User: How does a small helical binder grip a site that mixes acidic side chains, which favor water, with aromatic and aliphatic ones, which favor burial? The target is a bacterial START-like domain-containing protein.

Target sequence: MEKQKFRLEFAMRSVPVSLLWSYISSATGLKEWFADAVSVAGKKYVFEWNGQEQCATVIGRRDGLSIRFRWDDETSRAYFEMSISVNEMTDDTTLIVTDYAEPDELDDSKELWETQVDTLRRAIGC

Starting minibinder: QELSRFFDLREAFREVGEQYGFHSARKFHRIFLRVQREFEKAGIHDAEALFEEFAARVEKASEKKVEKFLER

Here is the predicted structure of the unmutated complex.
Amino acid sequence: MEKQKFRLEFAMRSVPVSLLWSYISSATGLKEWFADAVSVAGKKYVFEWNGQEQCATVIGRRDGLSIRFRWDDETSRAYFEMSISVNEMTDDTTLIVTDYAEPDELDDSKELWETQVDTLRRAIGC
Amino acid sequence: QELSRFFDLREAFREVGEQYGFHSARKFHRIFLRVQREFEKAGIHDAEALFEEFAARVEKASEKKVEKFLER
Repeated sequence: MEKQKFRLEFAMRSVPVSLLWSYISSATGLKEWFADAVSVAGKKYVFEWNGQEQCATVIGRRDGLSIRFRWDDETSRAYFEMSISVNEMTDDTTLIVTDYAEPDELDDSKELWETQVDTLRRAIGC
Repeated sequence: QELSRFFDLREAFREVGEQYGFHSARKFHRIFLRVQREFEKAGIHDAEALFEEFAARVEKASEKKVEKFLER
């Protein structure tokens, strides 16, 4: 079954862009909300959940704006991406997530992101 | 949160991963968090029961993957 692309937007009000960027791009930041542990060597990221590792490779990056990953065991064109959008008139910051999931896992995948971003918000203090 | 102090989640997850293989670490995590929230909503705080339900869902997900393969 082919994976479907989905996009989520999360309001990150009163969060500076540079702070949000550090939380979505660095090992120090990502281990606070996305995974239990994170290590980075070049473009390779190793995430750990519940004692089990899963490796991803950065396939696109715009410093301060976006980072795109592909899971190393992925056999399709699927990727996941986190990007930062700022409303130039209000300076409101939004975290934009793009990901892929099989149709029967789509709702659960979105719920996981929502849970992880709730943890991110608590870590940042927003 | 505090549940990890009463139950060795890393060892439990390692054993399930060895038995069923091939599910990603993130997928196992997603399934576990779903069960954890459902148990919390129901007021159930039994770590062994939580893990048993998690393992059952992982087993069912593994069987569904085989069934999808055979349908092709």

Model: It has to cover nonpolar surface while giving partners to the polar groups it shields. Here the target's F34, W49, W71, L112 and W113 lie alongside acids such as D99, E105, D108 and E111. All the structures and binding effects that follow come from computation, with no laboratory measurement behind them.

User: The first candidate makes the binder edits F13H/G17E/R26F. What happens?

Model: In helix 1, F13 rests against the target's N50 and Q52, while G17 has no lasting contact. In helix 2, R26 lies against the target's F34, W49, W71, L112 and W113, forms a salt bridge with D99, and hydrogen bonds to Q116 and, through its backbone, Q54. The candidate ranks far lower, with no reliable docking. Phenylalanine cannot replace arginine's polar side-chain bonds, a plausible cause, though the other edits may contribute.

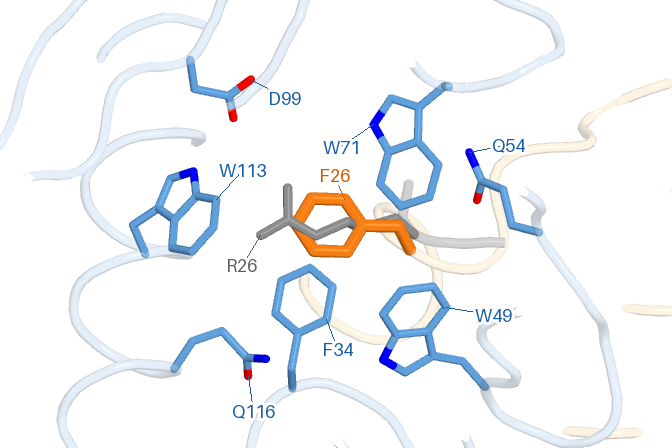
Binder edit R26F near target F34, W49, W71 and D99, with the old side chain gray, the new one orange and target residues blue. In every panel, a dashed line is a polar contact in that particular model; a bond that most other predictions lack is treated as absent in the text.

User: What about R14A/F28W/L33K?

Model: Binder R14 grazes the target's Q52, F28 leans on it, and L33 skims L112 and T115. The edits are predicted to be tolerated, leaving the starting design as the incumbent. A14 still grazes Q52, W28 loses it, and K33 meets L112. Elsewhere, binder F22, H29 and R30 gain contacts while R26 loses its D99 salt bridge, so gains and losses may cancel.

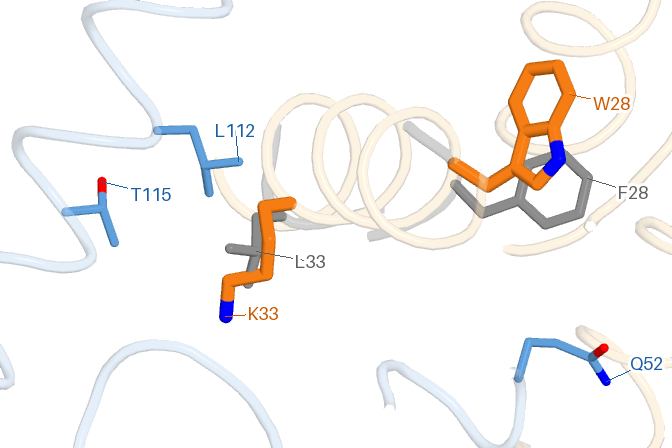
Binder edits L33K/F28W near target Q52, L112 and T115.

User: And L9A/R30S?

Model: Binder L9 just reaches the target's N50, while R30 lies against L112 and forms salt bridges with E105 and D108. This candidate comes out ahead in the prediction and becomes the incumbent. A9 has no stable contact, and S30 keeps only L112. Those salt bridges are evidently dispensable, but the contacts do not explain the gain, and neither edit can be credited alone.

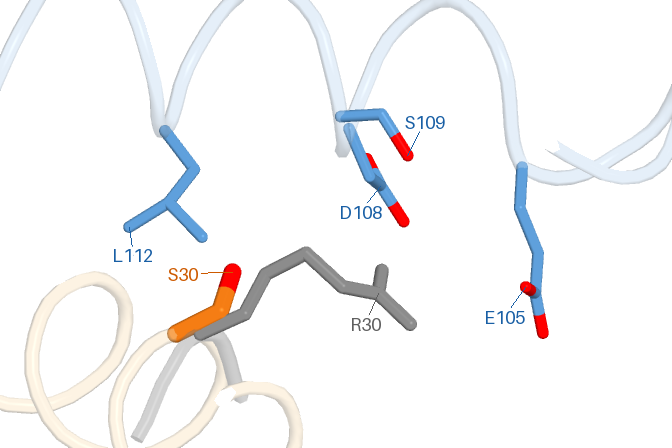
Binder edit R30S near target E105, D108, S109 and L112.

User: How does F28L/H29F/K64R fare on that background?

Model: Binder F28 touches the target's Q52, H29 sits against W49 and hydrogen bonds to N50, and K64 in helix 3 pairs with D104. The set is predicted to boost binding and is carried forward. L28 and R64 hold no consistent contacts, but F29 spans W49, L112 and Q116, and binder R10 picks up N50. A nonpolar ring probably suits this patch better than histidine, although H29F is not isolated.

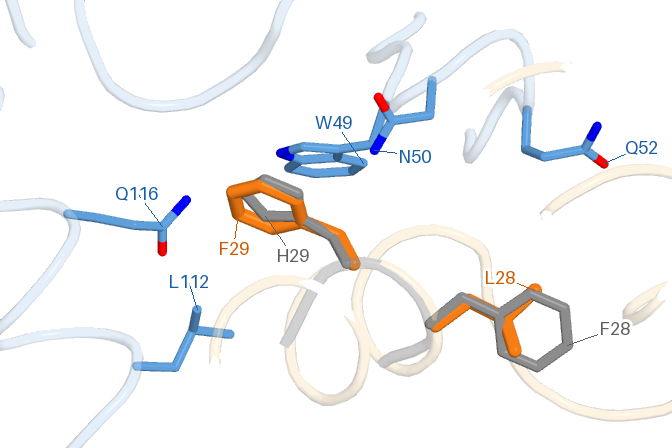
Binder edits H29F/F28L near target W49, N50, Q52, L112 and Q116.

User: What does S24L/R26V do?

Model: Binder S24, in the loop before helix 2, brushes the target's Q54, and R26 reaches among the aromatics to D99. The pair is predicted to be severely damaging, and the complex has no dependable arrangement. Valine is short and uncharged, so it would likely leave the pocket underfilled and D99 without its partner.

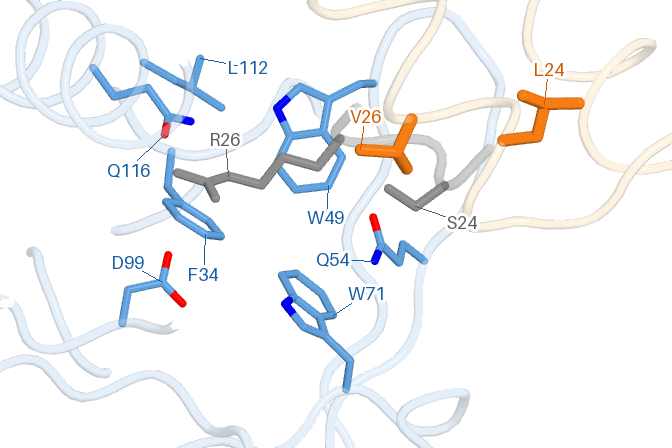
Binder edits R26V/S24L, overlaid on the earlier design's pose, near target W49, Q54, W71 and D99.

User: And R26N/L33S?

Model: Binder R26 occupies that same pocket, and L33 lightly touches the target's L112 and T115. The candidate comes out far behind in the prediction, and its placement is uncertain. Asparagine can hydrogen bond but lacks arginine's reach and charge, which suggests polarity alone is insufficient. L33S may also weaken the helix.

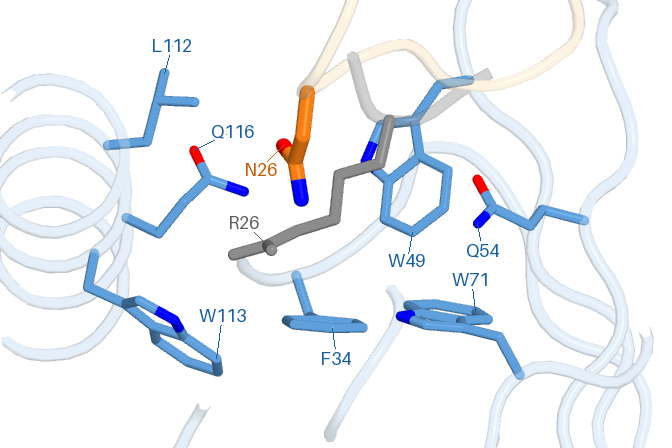
Binder edit R26N near target F34, W49, W71 and W113.

User: What comes of E2D/F29P/R37K?

Model: Binder E2 has no regular target partner, F29 covers W49, L112 and Q116, and R37 hydrogen bonds to T115. These edits are predicted to diminish binding sharply, with no trustworthy binding geometry. Proline is the main suspect, since it removes the aromatic ring and a backbone hydrogen bond within helix 2.

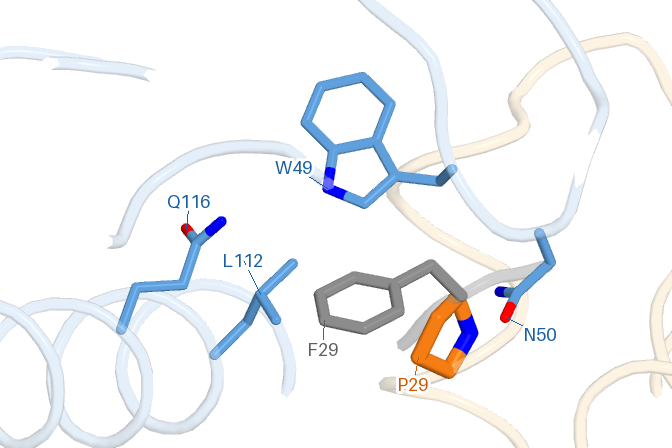
Binder edit F29P near target W49, N50, L112 and Q116.

User: How about R26K/R34E?

Model: Binder R26 pairs with the target's D99, and R34 with D108 and E111. The candidate ranks much lower, and no convincing complex emerges. Lysine keeps the charge but lacks the flat guanidinium group that can lie against aromatic rings and donate hydrogen bonds in several directions. Glutamate at 34 would face like charges. Either could account for the loss.

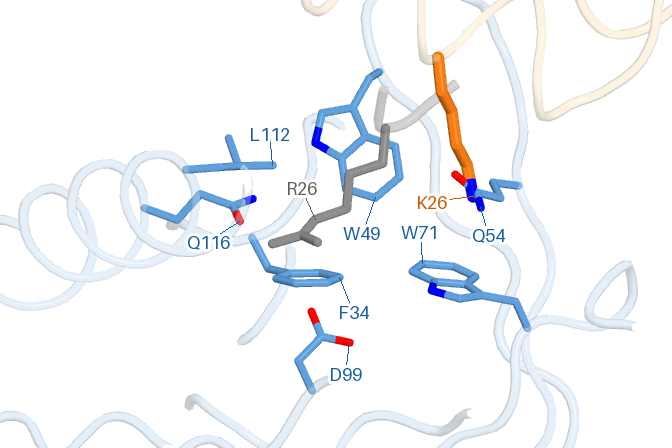
Binder edit R26K, overlaid on the earlier design's pose, near target F34, W49, W71 and D99.

User: And F13H/R26V together?

Model: Binder F13 lies over the target's N50 and Q52, and R26 fills the aromatic pocket. The prediction puts this candidate far behind, without a credible docked position. Every replacement of R26 shares that result, pointing to arginine as an anchor, though each comes with other edits.

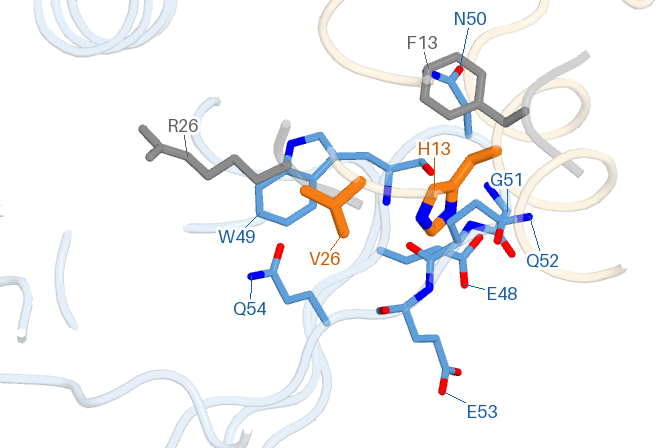
Binder edits R26V/F13H, overlaid on the earlier design's pose, near target W49, N50, Q52 and Q54.

User: What does K41R do by itself?

Model: Binder K41, farther along helix 2, makes no sustained contact with the target. The ranking is essentially unchanged, and the incumbent stays. R41 finds no partner either, so this position probably lies outside the interface.

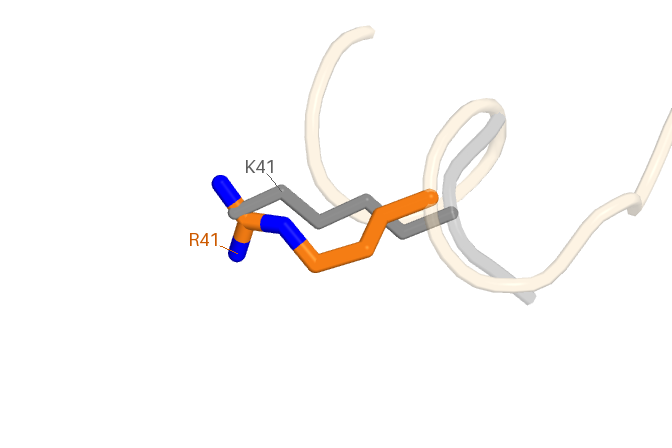
Binder edit K41R, with no target residue near enough to draw.

User: And K68R?

Model: Binder K68 in helix 3 forms salt bridges with the target's E102 and D104. The edit is predicted to be neutral and is not kept. R68 rests on E102 and pairs with D104 and E105. Either positive side chain seems adequate for this acidic loop.

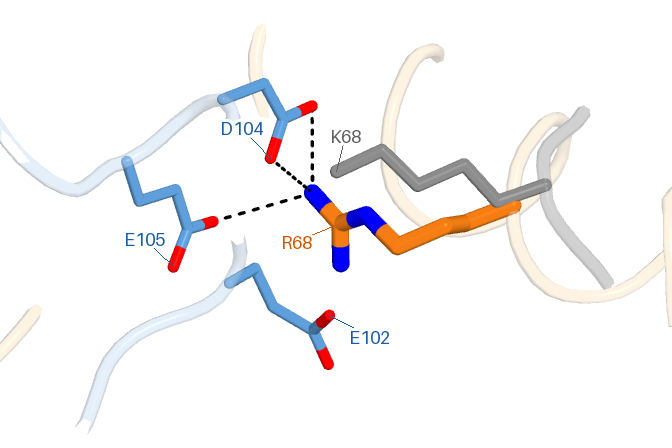
Binder edit K68R near target E102, D104 and E105.

User: What about F13L?

Model: Binder F13 covers the target's N50 and Q52. This candidate ranks lower. L13 only grazes Q52, and new contacts from binder R14 to Q52 and A25 to W49 do not compensate. The broad phenyl ring probably covers this turn better than a branched side chain can.

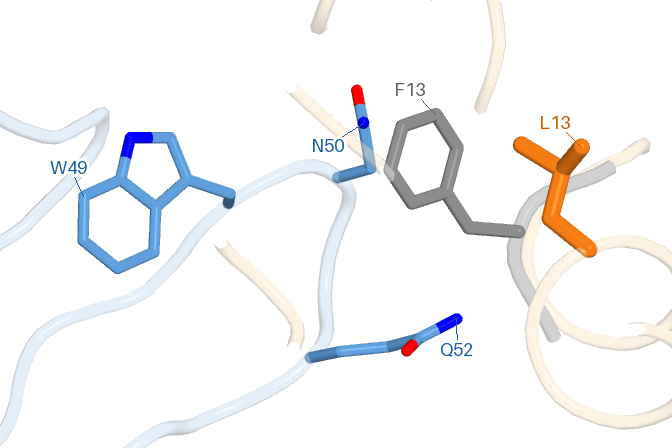
Binder edit F13L near target W49, N50 and Q52.

User: How does A9V do?

Model: Binder A9 makes only glancing contact with the target's N50. The edit is predicted to be advantageous, giving a new incumbent. V9 settles against N50, and as the only edit it earns the credit. Its compact branch probably fills a gap that alanine leaves.

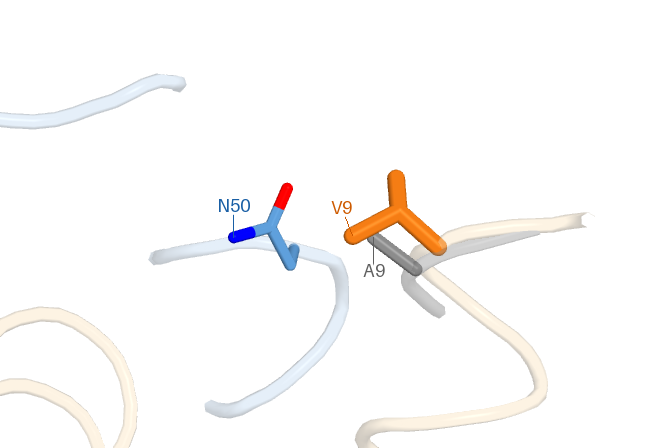
Binder edit A9V near target N50.

User: Then V9I/L28Q/L33F?

Model: Binder V9 sits against the target's N50, L28 brushes Q52, and L33 skims L112 and T115. The candidate falls far behind in the prediction. Yet I9 retains N50, Q28 still brushes Q52, and F33 rests on T115. These modest shifts do not explain so large a drop or single out an edit.

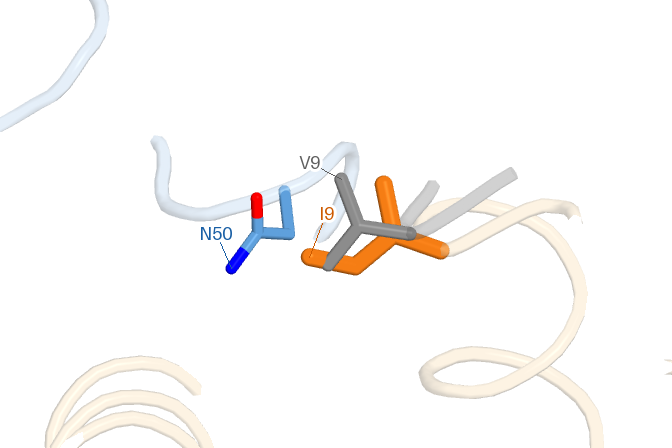
Binder edit V9I near target N50.

User: What happens with R34K?

Model: Binder R34 forms salt bridges with the target's D108 and E111. Lysine is predicted to be tolerated, with no clear gain, so the incumbent keeps arginine. K34 holds D108 and loses E111, suggesting that a positive charge here matters more than the exact pairing.

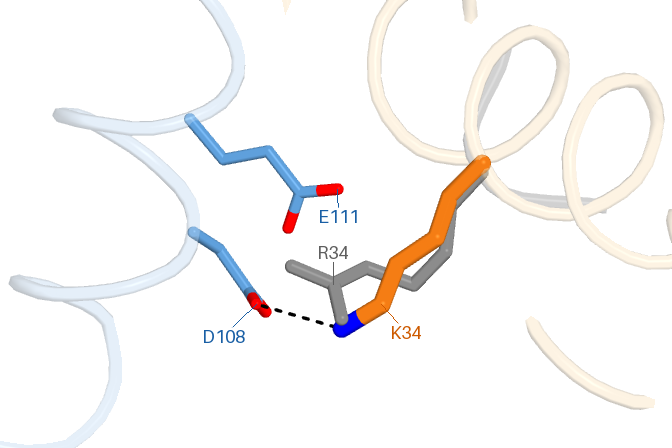
Binder edit R34K near target D108 and E111.

User: And F22I/K68R?

Model: Binder F22, in the loop before helix 2, has no persistent target contact, and K68 pairs with E102 and D104. The candidate ranks higher, and both edits are kept. I22 stays clear of the target, while R68 pairs with E102, D104 and E105. Binder S24 and the A25 backbone now hydrogen bond to Q54, and R10 gains G51. Since K68R alone is neutral on an earlier background, I22 may help by repositioning the loop, or the edits may cooperate.

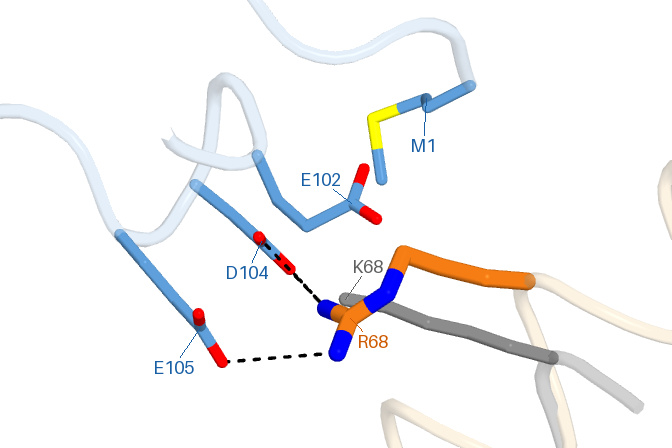
Binder edit K68R near target M1, E102, D104 and E105.

User: What about A25S/R68N?

Model: Binder A25 nestles against the target's W49 and Q52, its backbone bonded to Q54, and R68 engages E102, D104 and E105. The pair is predicted to diminish binding greatly. S25 keeps those contacts and adds a hydrogen bond to the Q52 backbone, but N68 only hydrogen bonds to D104, and binder F13 loses Q52. The missing charge is a likely cause, though serine may also disturb a tight fit.

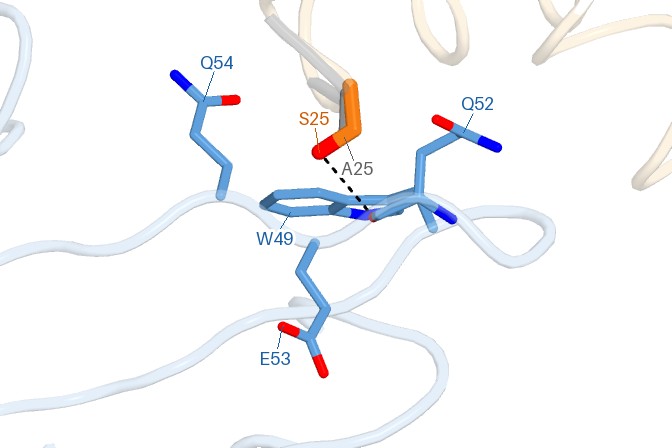
Binder edit A25S near target W49, Q52, E53 and Q54.

User: Which design is best overall?

Model: The incumbent, which carries L9V/F22I/F28L/H29F/R30S/K64R/K68R relative to the start. It ranks far higher than the starting design, and its interface is predicted with confidence.

Final sequence: QELSRFFDVREAFREVGEQYGIHSARKLFSIFLRVQREFEKAGIHDAEALFEEFAARVEKASERKVERFLER

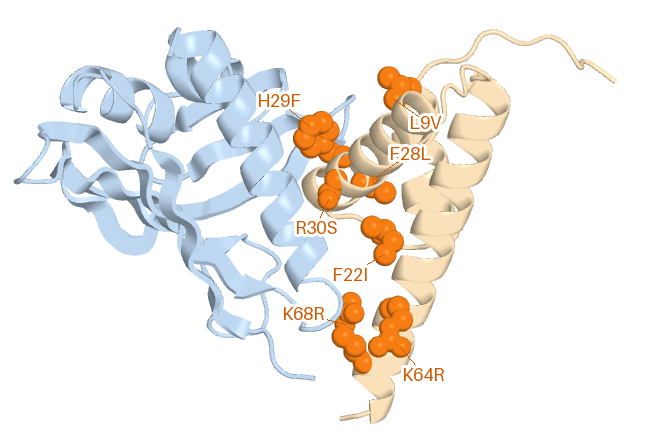
The final complex, with the target pale blue, the binder pale orange and side chains that differ from the start as orange spheres.

User: So what does this target want from a binder?

Model: The predictions favor arginine at binder position 26, reaching among the target's aromatics to D99 and Q116. Beside it, they favor phenylalanine at 29 over W49 and L112, and the best design keeps small residues at 25 and 30, with S24 bonded to Q54. On helix 1, valine at 9 and phenylalanine at 13 cover the target's N50 and Q52.

Around this center, positive side chains meet the target's acids: binder R10 with E48, K27 with E105, R34 and R37 with D108 and E111, and R64 and R68 with the E102 to E105 loop. Lysine and arginine score alike at 34 and 68, and charge is dispensable at 30.

The predictions argue against leucine at 13 and, from combined edits, against replacing R26, putting proline in helix 2, or giving up the positive charge at 34 or 68.